Shaping a nanobody against InvB

This site on InvB, a chaperone of the type III secretion apparatus, poses a mixed chemical problem. Its helices present hydrophobic side chains beside charged ones, while a neighbouring strand and loop expose backbone groups. A binder must cover the greasy surface and supply partners for the polar groups it shields from water.

The target sequence is: MHYNIAERLRKTLSNMGYPVESSQFDAHSTIEISFTNIPSLYFSVIDDRLWLWSALDWMDSSTFTSWGAELWEELQAALCWVVTGQPVLGQGSEGYELKALVDDHCFDEESRLEELLEGFYVLCVRLSDRFSQSR

The starting nanobody is: QVQLVESGGGLVQAGGSLRLSCAASGFTSGFNFMHWYRQAPGKEREWVAAIFSSGSLPHYADSVKGRFTISRDNAKNTVYLQMNSLKPEDTAVYYCNVRDFYINEPGEDYWGQGTQVTVSS

Structure prediction before any mutation:
Amino acid sequence: MHYNIAERLRKTLSNMGYPVESSQFDAHSTIEISFTNIPSLYFSVIDDRLWLWSALDWMDSSTFTSWGAELWEELQAALCWVVTGQPVLGQGSEGYELKALVDDHCFDEESRLEELLEGFYVLCVRLSDRFSQSR
Amino acid sequence: QVQLVESGGGLVQAGGSLRLSCAASGFTSGFNFMHWYRQAPGKEREWVAAIFSSGSLPHYADSVKGRFTISRDNAKNTVYLQMNSLKPEDTAVYYCNVRDFYINEPGEDYWGQGTQVTVSS
Repeated sequence: MHYNIAERLRKTLSNMGYPVESSQFDAHSTIEISFTNIPSLYFSVIDDRLWLWSALDWMDSSTFTSWGAELWEELQAALCWVVTGQPVLGQGSEGYELKALVDDHCFDEESRLEELLEGFYVLCVRLSDRFSQSR
Repeated sequence: QVQLVESGGGLVQAGGSLRLSCAASGFTSGFNFMHWYRQAPGKEREWVAAIFSSGSLPHYADSVKGRFTISRDNAKNTVYLQMNSLKPEDTAVYYCNVRDFYINEPGEDYWGQGTQVTVSS
């Protein structure tokens, strides 16, 4: 059990140049990392564990009919600092979500959070590029 | 204010090489994602490559993997795309993009004006 996972995340983001006050993020809240033209990434603390996730609002069931094998291939890519080594694509109450349980050792060095964010970000960009363009 | 200036496009025969440059200035943070995108006439814009500003490993679309190399010169704030073994299907306007992100605020997205790459058979 890791005390203050929210504090560890805030400190690491601050060292990367993105200060986050404790009033903006604690053990019961969510940080949004907002971009244009791709879905936001989120860090959430759930049951004292840190999750990195994205709501893929462009995705629906027809995505699997049209692109199931290709989508599966993209999801096989390894991600650093994720407990299972890969993200999970699932259907939540508000739609499809790409999510990853963050390994506690991610915060042992600043470069590890950067590696995690980079890998997750690029996967989101690739999924959007390959599978959302038919609109 | 972020400004992006692409250069290095042109006409080249299939199998040839070109090196694109994107000079960037005006960044307000030390962290961003720099990309190359391309758009052929009548097609949707396509992501080509990305590199994180901290010098992380580069990433590529499957269609260019093994032929294109993205790199960054931090001293010059310049990102490069070395394009080798060019094919006619690589013909497009190539755009440099910087995607800044913000915590709990809307992110920002910057584009250059593009540089034309034409690959003749």

Every structure and binding outcome here is computed, and none is measured. Numbering is sequential along each chain, not by an antibody scheme. Edited residues always belong to the binder, and edits carry forward only when their variant becomes the best design so far.

The first edit is R99->W, in CDR3, where arginine lies against target F35 and Y121 and hydrogen-bonds to the latter. Under this variant, interaction is predicted to be disfavoured. No reliable pose emerges, so crowding by the rigid indole is only a possibility.

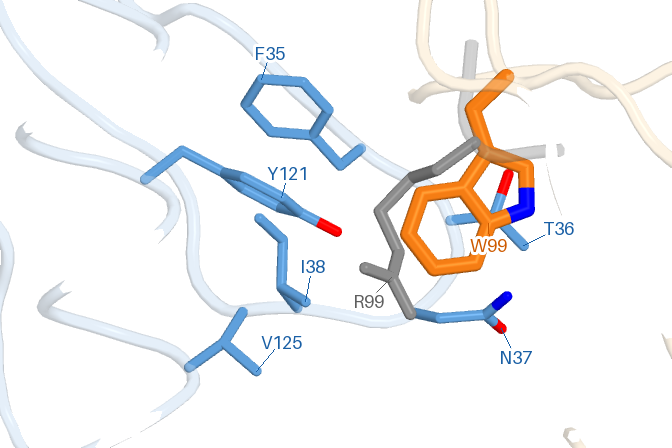
R99->W near target F35, N37 and Y121, with the old side chain gray, the new one orange and target residues blue. Here and below, any dashes link polar atoms that lie close in one sampled model; the description keeps to bonds found in a majority of the models.

R99->D replaces the same arginine beside target F35 and Y121. It likely wins on binding by a wide margin and becomes the best design so far. Aspartate keeps those partners and hydrogen-bonds to the backbone of target T36 and N37, while binder H35 and N97 also bond to target N37. A short carboxylate probably suits the loop's backbone NH groups.

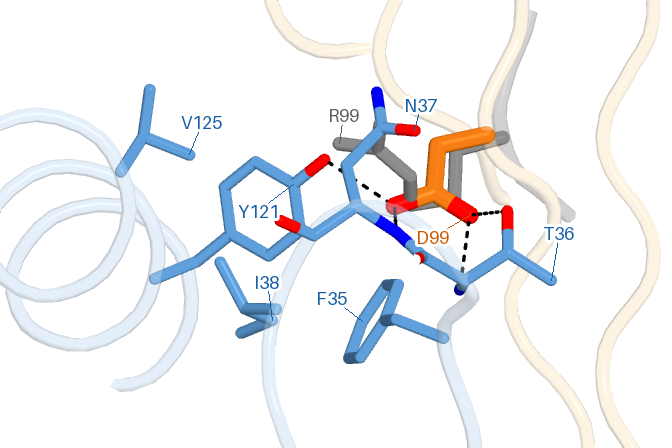
R99->D near target T36, N37 and Y121.

In F33->P + F52->L + E108->D, the original CDR1 ring at 33 touches target F35, E118 and Y121, the CDR2 ring at 52 touches target E114 and E118, and CDR3's E108 grazes target T36. The combination appears unfavourable to predicted binding. The replacements lose their hold on target F35 and E114, suggesting that smaller side chains cover this surface poorly.

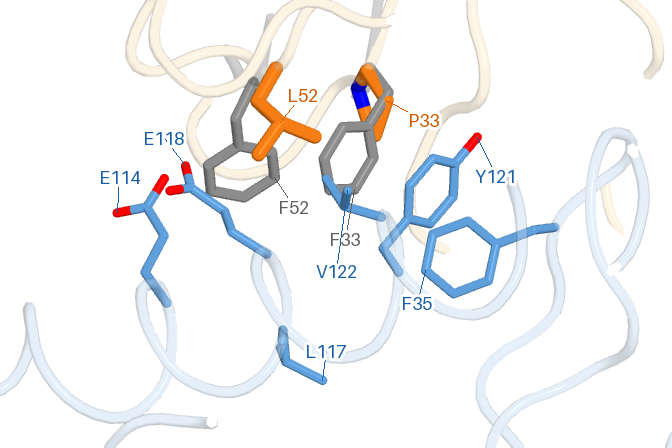
F33->P + F52->L near target F35, E114, E118 and Y121.

F101->V removes a CDR3 ring resting on target Y18, I33 and F35. The binder is predicted to hold about as firmly. Valine misses target I33, but binder I103 picks it up, so the ring seems dispensable.

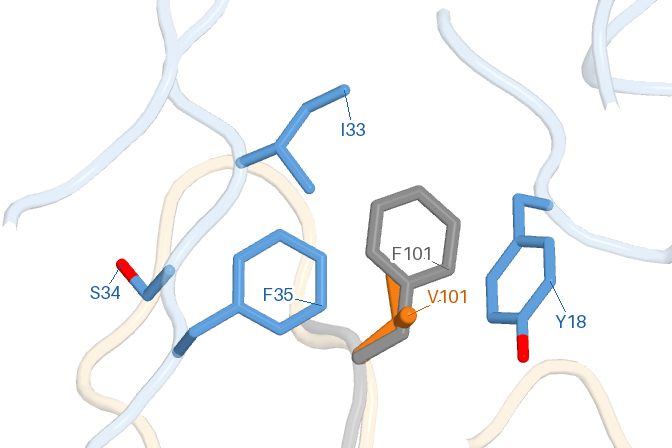
F101->V near target Y18, I33 and F35.

Next comes D100->Q + I103->F + E108->N, in CDR3. I103 contacts target L13, Y18 and V20, while the two acids skim target S34 to T36. Predicted binding is diminished. Phenylalanine adds target I31 and I33, but binder H35 and N97 lose their bonds to target N37. That loss may outweigh the extra packing, even though binder D109 gains a bond there.

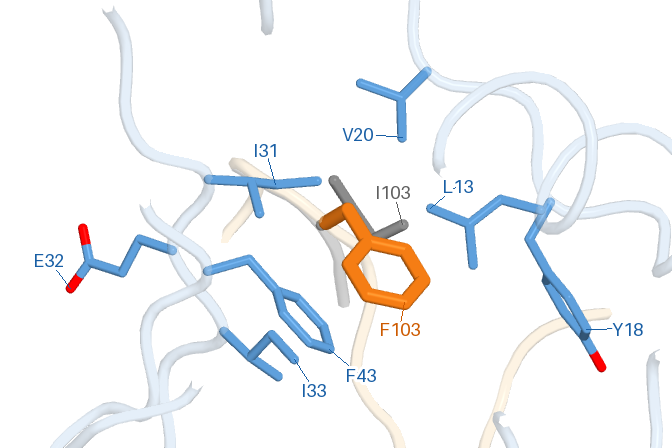
I103->F near target L13, Y18, V20, I31 and I33.

F31->I changes a CDR1 residue lying against target M16, Y18 and L117. Interaction is predicted to be favoured, and the edit is kept. Isoleucine retains target M16 and Y18, including the backbone hydrogen bond to Y18. No new contact explains the gain, though a compact, branched side chain may fit more easily.

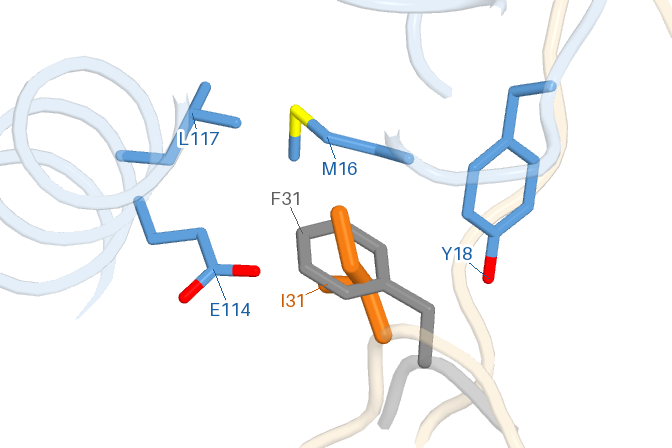
F31->I near target M16, Y18 and L117.

I31->F + F101->Y + D109->T alters that isoleucine on target M16 and Y18, the ring on target Y18, I33, F35 and L117, and a CDR3 aspartate bonded to target T36. Against the best design so far, it likely loses heavily. F31 misses target M16, Y101 misses target L117, and T109 bonds to target N37 instead. Binder D99 also loses a bond to target T36, so the damage may be shared.

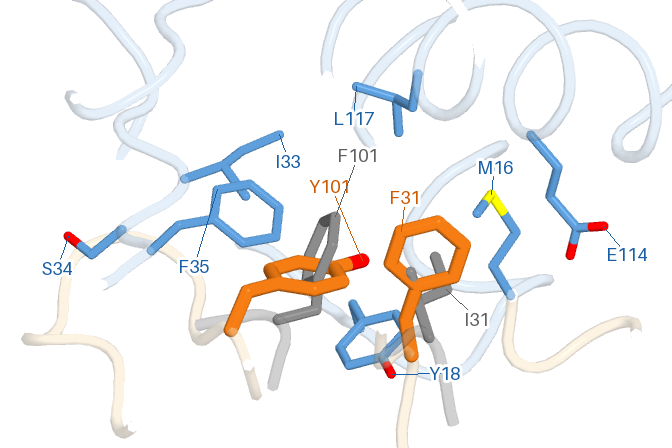
F101->Y + I31->F near target M16, Y18, I33 and F35.

P58->T edits a CDR2 proline with no lasting target contact. It seems unfavourable to computed binding. Threonine makes none either, although binder L57 now meets target E118. The contacts do not explain the loss; proline may help shape the loop.

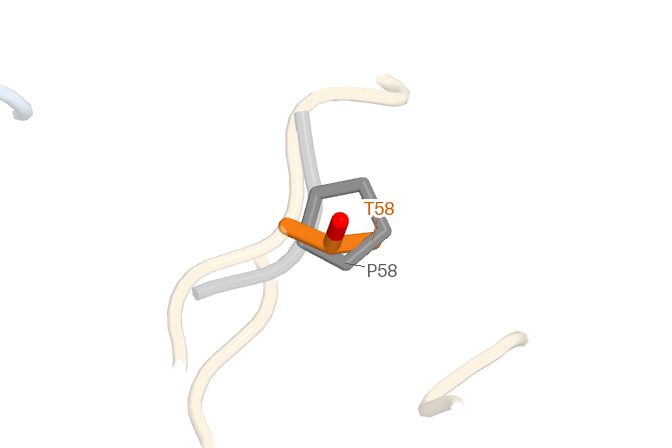
P58->T, with no target residue close enough to show.

In S56->R + F101->M + G107->P, the CDR2 serine bonds to target E118, the phenylalanine covers target Y18, I33, F35 and L117, and the CDR3 glycine brushes target S34 and T36. The binder is predicted to hold far more firmly, and all three edits are kept. Proline lies along target S34, F35 and T36, methionine keeps all but target L117, and arginine only grazes target E115 and E118. A stiffer loop, adaptable packing and charge attraction could each contribute, but none is isolated.

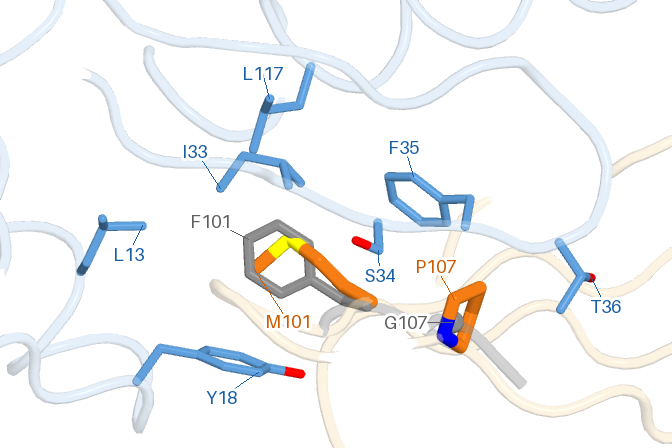
F101->M + G107->P near target Y18, I33, S34, F35 and T36.

Here F52->A + L57->V + P107->Y is examined. F52 covers target E114 and E118, L57 in CDR2 skims target E118, and P107 lines target S34 to T36. Modelled binding is diminished. Tyrosine keeps proline's partners, but alanine loses target E114, valine has no steady partner, and binder W47 and H59 lose hydrogen bonds. Looser contact with the helix may be responsible.

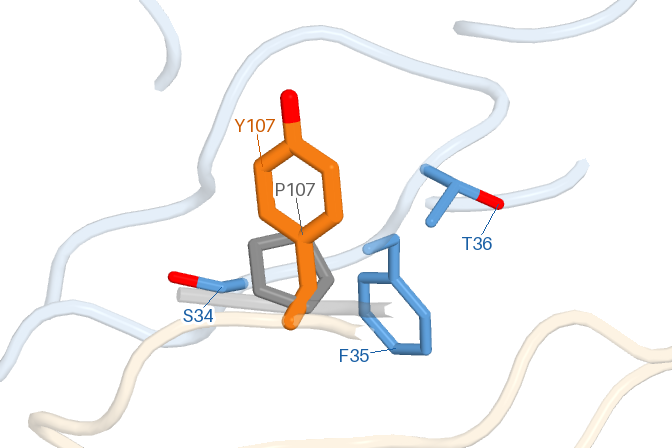
P107->Y near target S34, F35 and T36.

I31->F + F33->Y + F52->L changes residues touching target M16, Y18 and E114 (position 31), target F35, E118, Y121 and V122 (33), and target E114 and E118 (52). Interaction is predicted to be strongly disfavoured. F31 reaches target F35 and L117, but Y33 keeps only target Y121 and V122, and L52 only target E118. Binder W47 and H59 again lose hydrogen bonds, suggesting poorer seating on the helix.

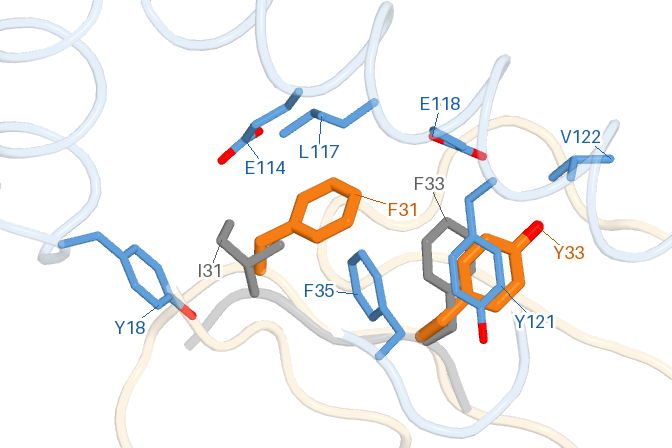
I31->F + F33->Y near target Y18, F35, E118 and Y121.

In G30->I + L57->R + I103->W, the CDR1 glycine brushes target Y18, the leucine brushes target E118, and the isoleucine nestles among target L13, Y18, V20, I31 and I33. The set seems unfavourable to predicted binding. Positions 30 and 57 stay peripheral, while tryptophan trades target V20 for F43 and binder M101 loses target Y18. The indole may disturb its neighbours' packing.

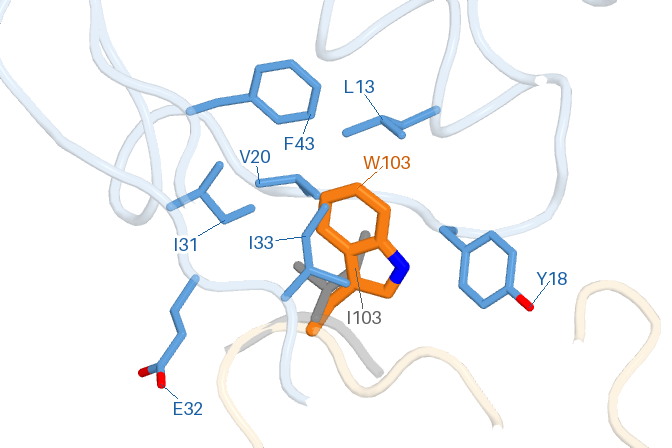
I103->W near target L13, Y18, V20 and F43.

I31->L + D99->K + D109->P replaces the isoleucine on target M16, Y18 and E114, the aspartate bonded to target T36, N37 and Y121, and another resting on target T36. The binder is expected to hold far less firmly. No dependable pose is available, but lysine cannot accept hydrogen bonds as D99 does, a plausible cause.

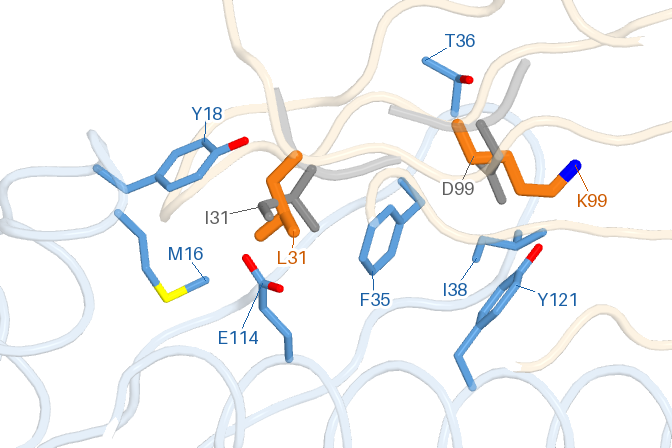
D99->K + I31->L near target M16, Y18, T36 and Y121.

G30->L adds a side chain where glycine scarcely reaches target Y18. Predicted binding is essentially unaffected. Leucine meets target G17 and Y18 while binder I31 loses target E114, perhaps an even trade.

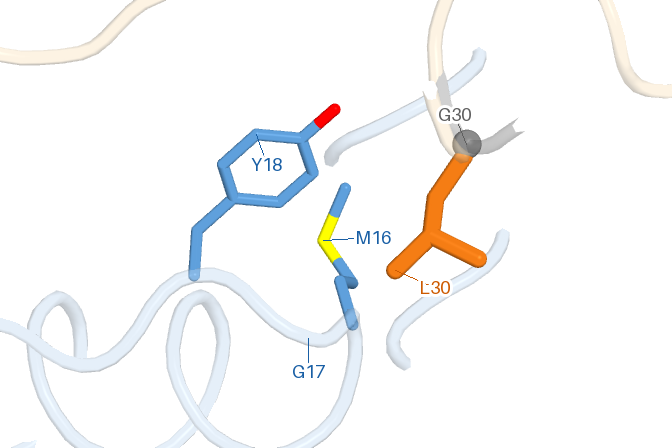
G30->L near target M16, G17 and Y18.

I31->V trims the residue touching target M16, Y18 and E114. Under this variant, interaction is predicted to stay about the same. Valine keeps only target Y18, with its backbone bond, which suggests that compact shape matters more here than reach.

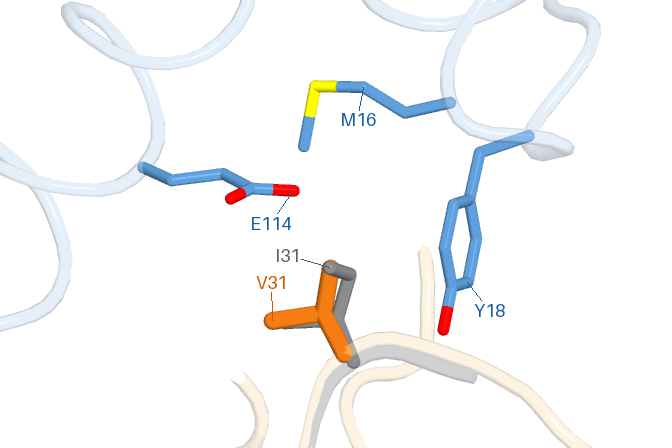
I31->V near target M16, Y18 and E114.

F52->L + D99->R + Y102->V edits the ring on target E114 and E118, the aspartate bonded to target T36, N37 and Y121, and a CDR3 tyrosine paired through its backbone with target S34. It likely loses badly on binding. Valine preserves that pairing and leucine keeps only target E118. Arginine no longer contacts target N37, and binder H35, Y37 and N97 all lose their bonds to it, probably a substantial cost.

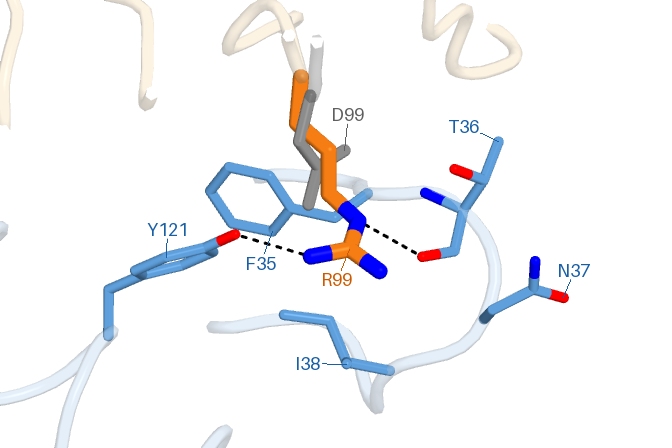
D99->R near target T36, N37 and Y121.

In G30->D + S54->R + N97->L, the glycine skims target Y18, the CDR2 serine skims target E114, and the CDR3 asparagine bonds to target N37. The set seems inconsequential for predicted binding. Aspartate finds no steady partner, and arginine forms salt bridges with target E110 and E114. These may offset the bonds to target N37 lost at binder positions 97 and 35.

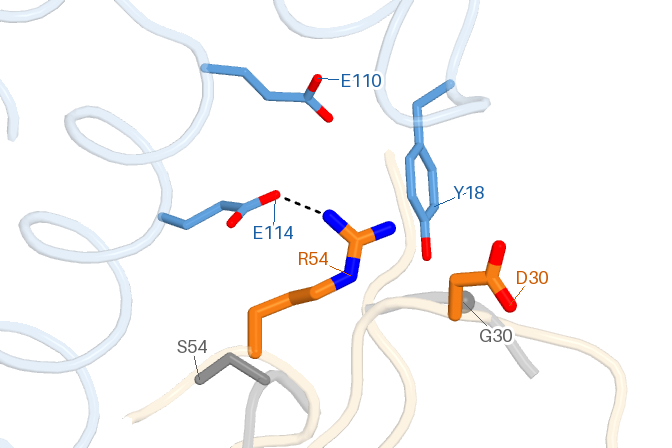
S54->R + G30->D near target Y18, E110 and E114.

The best design overall carries F31->I + S56->R + R99->D + F101->M + G107->P. It has a confidently modelled interface and is predicted to bind far better than the start.

Its sequence is: QVQLVESGGGLVQAGGSLRLSCAASGFTSGINFMHWYRQAPGKEREWVAAIFSSGRLPHYADSVKGRFTISRDNAKNTVYLQMNSLKPEDTAVYYCNVDDMYINEPPEDYWGQGTQVTVSS

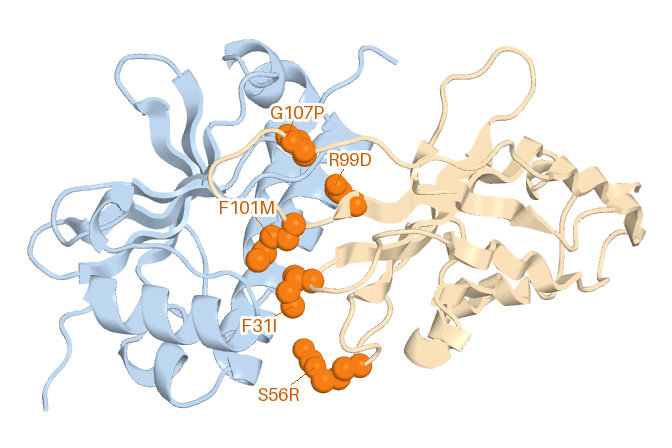
The final complex, with the target pale blue, the binder pale orange and side chains that differ from the start as orange spheres.

The predictions most clearly favour aspartate at binder position 99, facing the backbone of target T36 and N37, with binder H35, Y37 and N97 as polar support. They favour compact, branched isoleucine or valine at 31, against target Y18. Methionine at 101, proline at 107 and arginine at 56 are supported as a group. Binder Y102 and N104 pair with the target backbone, while binder F33, W47, F52 and H59 cover the helix.

The predictions argue against bulky or positive residues at 99, phenylalanine at 31 and threonine at 58. With less certainty, because those edits come in combinations, they also favour keeping the phenylalanines at 33 and 52, and isoleucine rather than an aromatic ring at 103.